# Nanobody mutants against a Micromonosporaceae lipoprotein

The target was a putative lipoprotein with a Yx(FWY)xxD motif, from Micromonosporaceae.

Target sequence: MRRFVRGAVLVLTGLVLSGCSDPGAGAPAGVSAAPSSTATGTALYAVDSRTLDEIVIDAQGFVLYRSDRDTAAPTWSACEGQCRQSWLPAPCEGEVRVEGIDRQLVGCFDRSDGSRQLSLAGWPLYGYAGDRMPGDANGHGQSGIWFAIRPDGDNAVYVP

Starting nanobody (numbered sequentially, not by an antibody scheme): EVQLVESGGGLVQPGRSLTLSCAASGFTISGNSVGWYRQAPGKQRELVAAILAGLIRRADSVKGRFTISRDNAKNSIYLQMNSLRPEDTALYYCALHVGPRFIVASEDSFYWGQGTQVTVSS

Structure prediction before any mutation:
């Protein structure tokens, strides 16, 4: 007969992560409403990155990417199946707010499953699942075909 | 309680420079979106510049003239305004958006200062 030792599972509960009080501020004490009266839903912003120069981010501050395996004319995505676990099609939902980008370059297209995806200069746009925080650019250079996208639709290049 | 206190506004001649400061208390600015907005009389409040995680967003009208920066040790953000023009005349607000995202108008996570007046007049 062999001994079985120890069924003590210490469950540590009660870690107080609520050390930050909620901000409590609703509307600001100013005379005007929110800083942007139009920014609900989808957005594309051109921003300055120290390492990649001018790139495009979404409304949440996550870098957007293109794949060199896709096509721009016609707009078509090669990213299907398991590819979508890492490369998240940027959804085309409602009005798209655009800042620092030529609005005529921004489009929407139907994927093979009927869902709609954003494009820039005809290139399908994606988020990268490996980006954990706004400003992460971990998708850039992946497999030699994935790159952060510039406002003109070209691949971003590291600034020396 | 979160407080944002702007300073450094004033009356200046066109072509001159000002530095705006915003001291934050009750919350840390690191890891959050912080920025400067402005409102001229009779106009909507507009973005001037914002910073999140080393990414900078600026209005096209101030690109090349205005620089946003932050000092996490002083819990403060700054706006260096060079080559000021009469159209830069406005009430300038410091803003903090709680969370790791750039500002989205539909969220209640914004904190505002009372503003500092900048007047550019010849």

All structures and outcomes here were computed, and none was measured in an assay.

## CDR2 and the middle of CDR3

According to the structural model, A53I with R57W, both in CDR2, greatly decreased binding relative to the starting design. In that parent, Ala53 grazed target Pro134, while Arg57 lay against target Tyr45 and Val47 and formed a salt bridge with Glu99. Tryptophan cannot supply that charge, and both mutations added bulk. The mutant could not be placed reliably, so the cause remained uncertain.

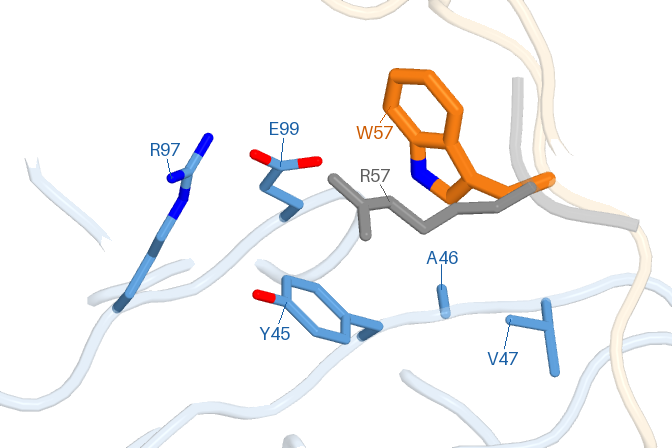
R57W on the parent's pose, with the old side chain gray, the new one orange, and target residues including Tyr45, Val47 and Glu99 blue. Here and below, any dashes link polar atoms that lie close in one sampled model; the description keeps to bonds found in a majority of the models.

For the R101I mutant in CDR3, the predicted strength of binding persisted, and the parent was retained. Arg101 had rested against target Gln60, whereas isoleucine found no lasting partner. The pose shifted and binder Pro100 left target Pro134, which suggests that neither contact was essential.

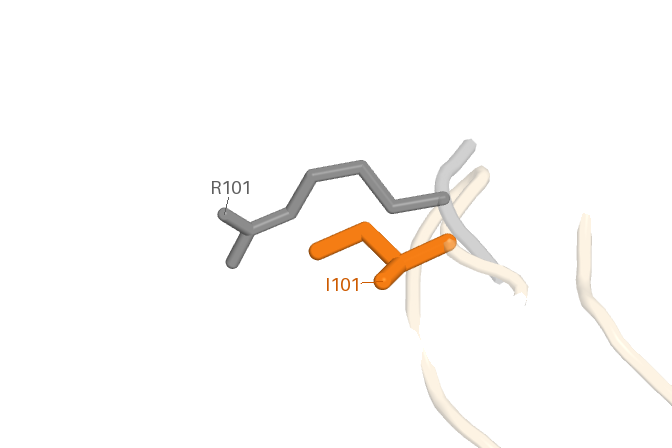
R101I with the parent laid onto the new pose and no target residue near enough to draw.

As a result of I56N in CDR2 and D108K in CDR3, predicted affinity decreased. Ile56 had made a backbone-to-backbone hydrogen bond with target Asp48, and Asp108 had no stable contact. Asparagine could in principle keep a backbone bond, so altered loop shape or the charge reversal may have mattered, but there was no dependable pose to check.

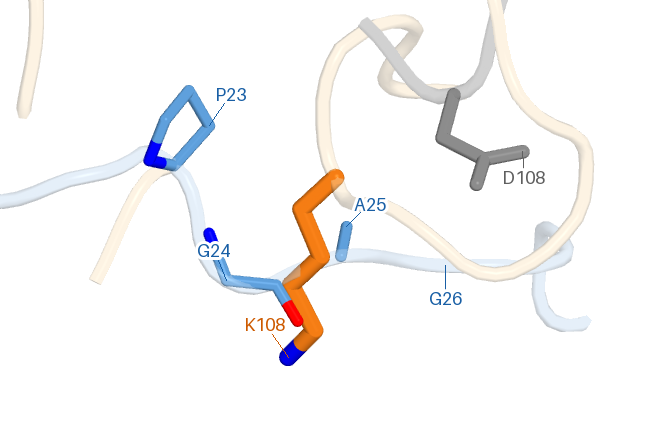
D108K on the parent's pose, with target Pro23, Gly24, Ala25 and Gly26.

In the model, the CDR2 pair L52W and G54W decreased binding. Leu52 had sat against target Pro134, and Gly54 had skimmed target Asp48 and Arg50. Two large indole rings may have crowded this close approach, although the mutant's placement was too uncertain to show it.

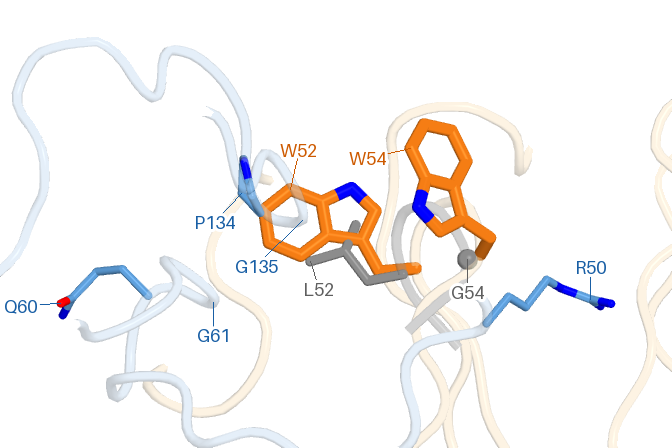
L52W and G54W on the parent's pose, with target Arg50, Gln60, Gly61, Pro134 and Gly135.

For the CDR3 mutant combining R101I and S106V, the predicted strength of binding grew, and it became the parent. In a shifted pose, Ile101 lay against target Thr40, where arginine had met Gln60. Neither serine nor valine at binder position 106 had a steady contact. Since R101I alone had been neutral, the gain appeared to need S106V, possibly through an effect on loop conformation.

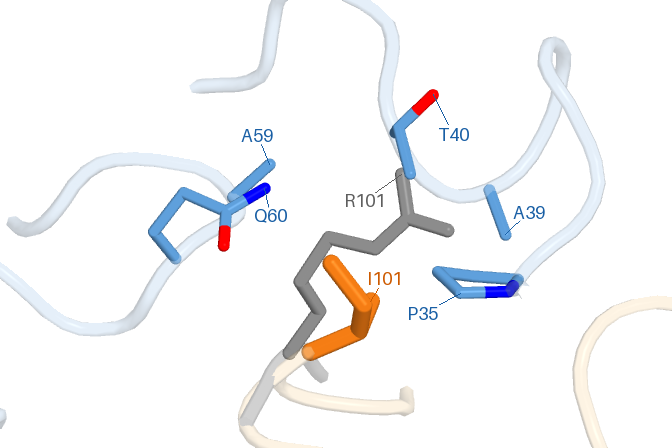
R101I with the parent laid onto the new pose, near target Thr40, Ala59 and Gln60.

With R57L in CDR2 and V104T in CDR3, computed affinity held, and neither mutation was carried forward. In this parent Arg57 only brushed the target, while Leu57 settled against target Tyr45, Val47 and Glu99 as the pose shifted. Thr104 kept valine's contacts with target Tyr45 and Glu99 and added a hydrogen bond to Arg97. The extra contacts brought no clear advantage.

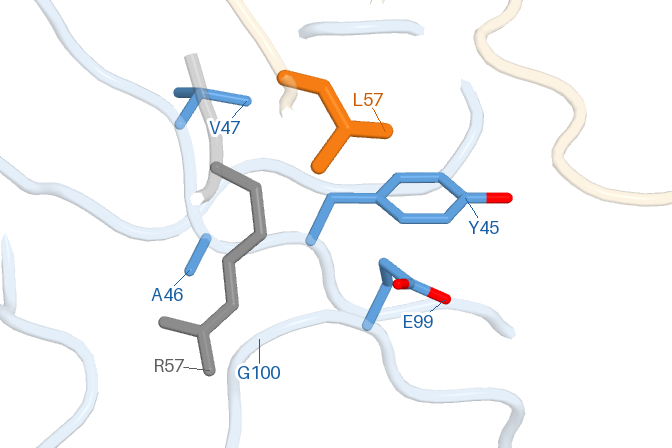
R57L beside target Tyr45, Ala46, Val47, Glu99 and Gly100.

## Along CDR3 and its base

According to the model, F110S near the end of CDR3 greatly increased binding, and this mutant became the parent. Neither phenylalanine nor serine touched the target consistently, but the pose shifted and binder Leu55 gained contact with target Gly61. Exchanging a large ring for a small polar group may have let CDR3 settle differently. The contacts alone did not explain so large a gain.

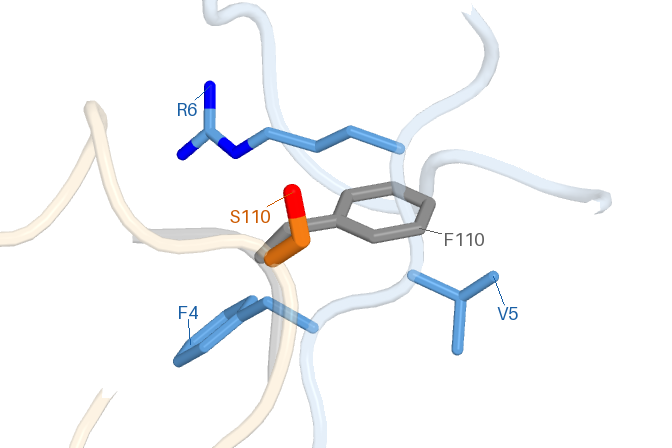
F110S with the parent laid onto the new pose, near target Phe4, Val5 and Arg6.

For the G99R mutant in CDR3, the modelled strength of binding shrank. Gly99 had lightly touched target Pro28, and arginine found no stable partner. The pose moved and binder Leu55 lost target Gly61, so the long, charged side chain may have acted indirectly in this parent's loop.

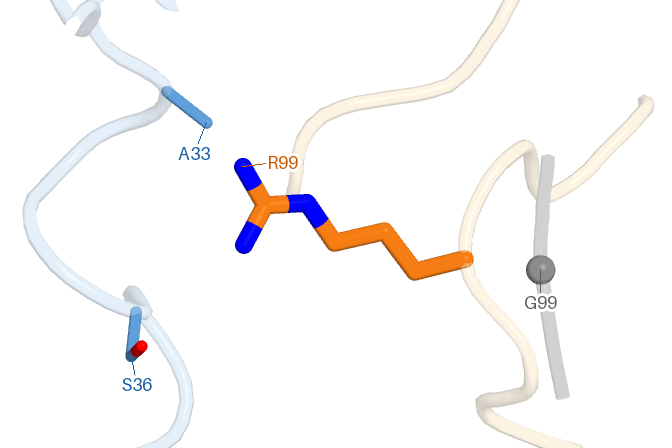
G99R with the parent laid onto the new pose, near target Ala33 and Ser36.

As a result of I101F in CDR3, predicted affinity fell sharply. Ile101 had only grazed target Ala59 and Gln60, whereas phenylalanine pressed against both and against Thr40. In the shifted pose, however, binder Arg57 lost its packing against target Glu99. The ring may have gained local contact at the expense of a better fit elsewhere.

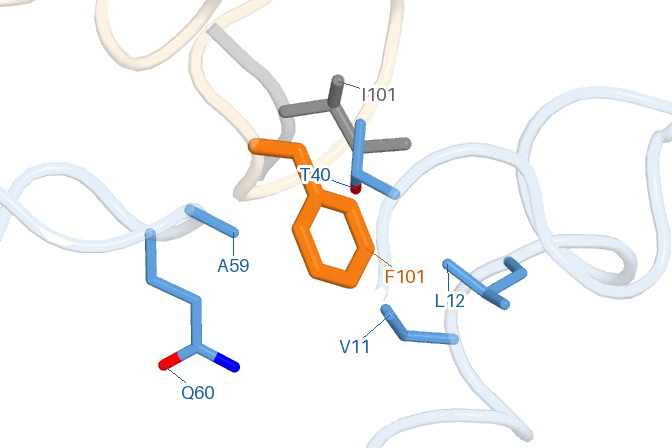
I101F with the parent laid onto the new pose, near target Thr40, Ala59 and Gln60.

The model indicated that H97T with G99R, at the start of CDR3, increased binding, and both mutations entered the parent. The pose shifted, but Thr97 had no steady target contact, like the histidine before it, and Arg99 gave up glycine's faint touch on target Pro28. Because G99R alone had hurt the same parent, H97T made the difference, by itself or in concert with arginine. One possibility is that the smaller threonine helped the loop accommodate Arg99.

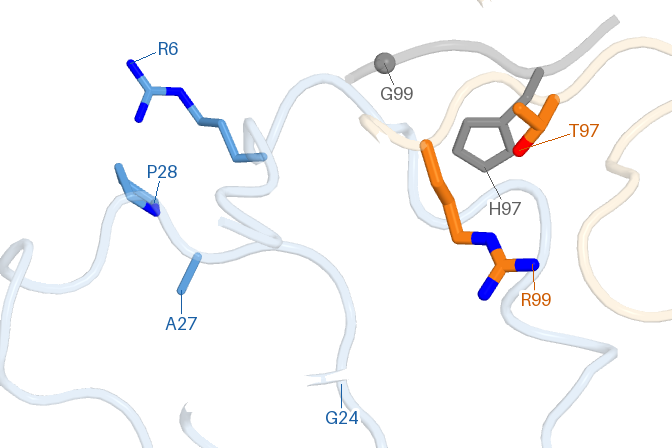
H97T and G99R with target Arg6, Gly24, Ala27 and Pro28.

## The loops around the target's strands

For the mutant with G54L in CDR2 and F102T in CDR3, the predicted strength of binding shrank greatly. Gly54 had skirted target Asp48, Ser49 and Arg50. Phe102 had covered target Tyr45, Val47 and Ile57, with a backbone hydrogen bond to Ala59. Threonine would cover less of that hydrophobic patch and leucine might crowd CDR2, but no reliable pose emerged and the two effects could not be separated.

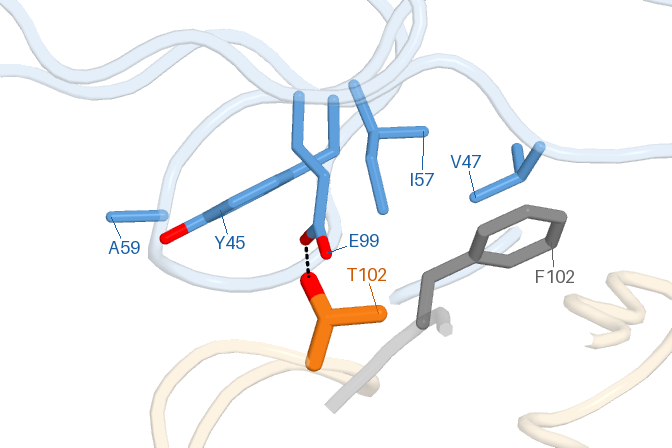
F102T with target Tyr45, Val47, Ile57, Ala59 and Glu99.

Following E107Y in CDR3, computed affinity dropped steeply. Glu107 had been in marginal contact with target Arg97, while tyrosine lay against target Ala34 in a shifted pose. Losing a negative charge near that arginine may have contributed, though so slight a contact hardly explained the size of the drop.

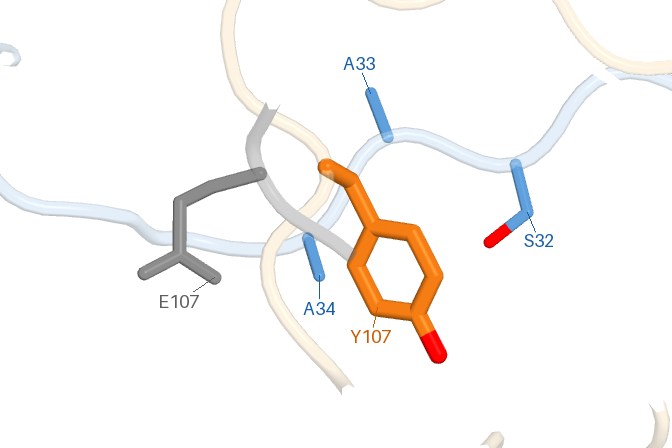
E107Y with the parent laid onto the new pose, near target Ser32, Ala33 and Ala34.

According to the structural model, A53I in CDR2 with F102L in CDR3 decreased binding. Ile53 met target Pro134 more fully than alanine had. Leu102 kept target Tyr45 and the backbone bond to Ala59 but no longer reached Val47 or Ile57. As the pose shifted, binder Ile101 gained target Ala59, binder Leu55 lost target Ser49, and binder Arg57 lost its salt bridge to target Glu99. Poorer coverage of the hydrophobic patch was a plausible cause, but neither mutation was tested alone.

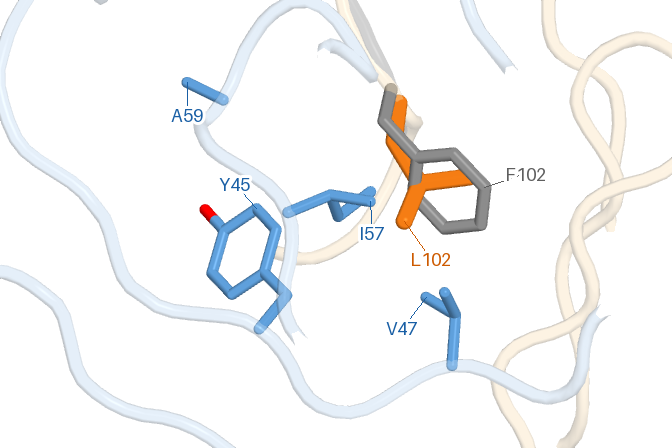
F102L with the parent laid onto the new pose, near target Tyr45, Val47, Ile57 and Ala59.

For the mutant with R57G in CDR2 and D108V in CDR3, the expected strength of binding shrank markedly. In this parent, Arg57 formed a salt bridge with target Glu99 and a hydrogen bond to the backbone of target Ala46, while Asp108 paired with target Arg97. Neither replacement kept a steady contact, and the nanobody adopted a different pose. The two charge pairs had probably helped to orient it.

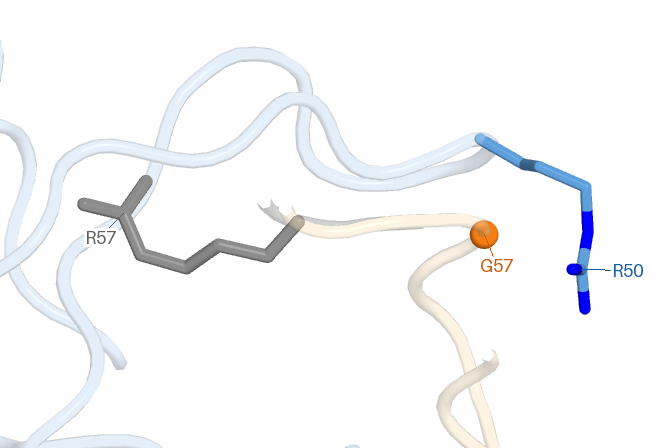
R57G with the parent laid onto the new pose, near target Arg50.

As a result of I56N and R58E in CDR2, predicted affinity decreased greatly. Both parent residues had held target Asp48, Ile56 through the backbone and Arg58 through a salt bridge. Glutamate would be expected to repel that aspartate. However, the mutant had no trustworthy pose, and I56N, also present in an earlier unfavorable pair, may have shared the blame.

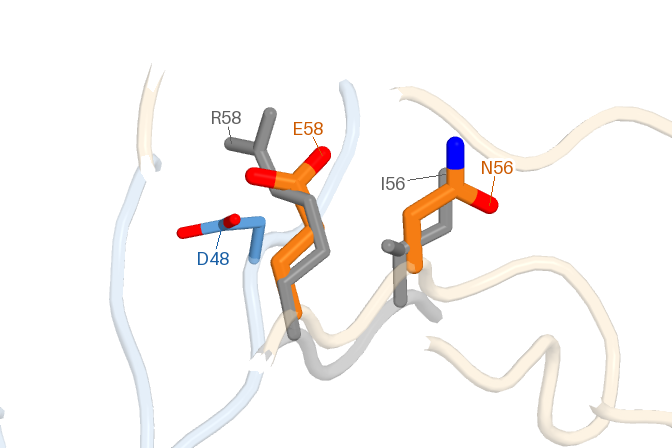
I56N and R58E on the parent's pose, with target Asp48.

In the model, G54P with L55F in CDR2 decreased binding. The pose shifted, and Pro54 met target Gly135 in place of glycine's light contacts with Asp48, Ser49 and Arg50. Phe55 kept leucine's contacts with target Val47, Ser49, Ile57 and Gly135 and also reached target Ile55 and Val63. Broader contact did not help, perhaps because proline constrained the turn or the ring displaced the loop.

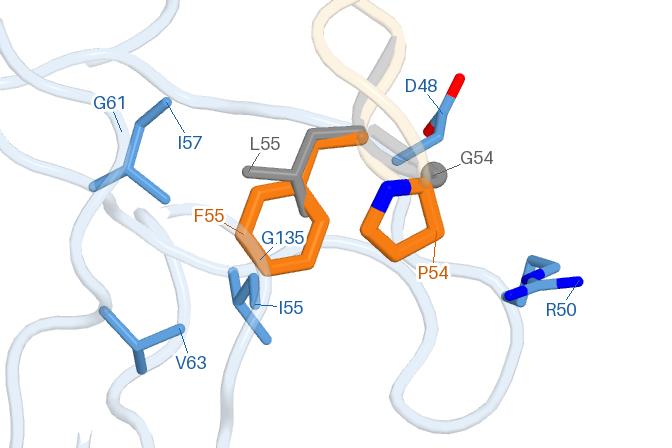
G54P and L55F with target residues including Asp48, Ile55, Ile57, Val63 and Gly135.

## The interface as a whole

The best design overall was the parent established by H97T and G99R, which also carried R101I, S106V and F110S. Its predicted binding was far better than that of the start.

Final sequence: EVQLVESGGGLVQPGRSLTLSCAASGFTISGNSVGWYRQAPGKQRELVAAILAGLIRRADSVKGRFTISRDNAKNSIYLQMNSLRPEDTALYYCALTVRPIFIVAVEDSSYWGQGTQVTVSS

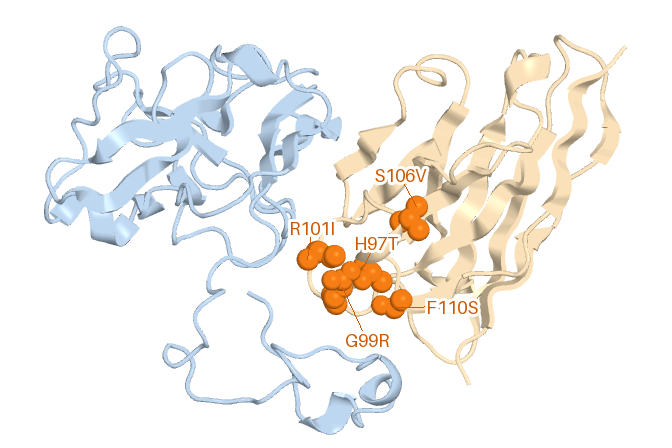
The final complex, with the target pale blue, the nanobody pale orange, and side chains that differ from the start as orange spheres.

The predictions favored hydrophobic cover over the target's strands. Binder Phe102 lay across target Tyr45, Val47 and Ile57, flanked by binder Leu55 and Val104, while binder Leu52 rested on target Pro134 in a nearby loop. Backbone hydrogen bonds joined binder Ile56 to target Asp48 and binder Phe102 to target Ala59.

Around that patch they favored complementary charges. Binder Arg57, Arg58 and framework Lys63 faced target Glu99, Asp48 and Glu54, respectively, and binder Asp108 faced target Arg97. Leucine at binder position 57 was tolerated alongside V104T in a parent that lacked the Glu99 salt bridge. Away from direct contact, the predictions preferred the binder's small polar Ser110, its Val106 alongside Ile101, and its Thr97 alongside Arg99.

They disfavored aromatic rings at binder positions 101 and 107, and Arg99 without Thr97. On the evidence of paired mutations only, they also disfavored replacing the binder's Gly54 or Ile56, enlarging Ala53, shrinking Phe102, and removing or reversing the charges in its salt bridges.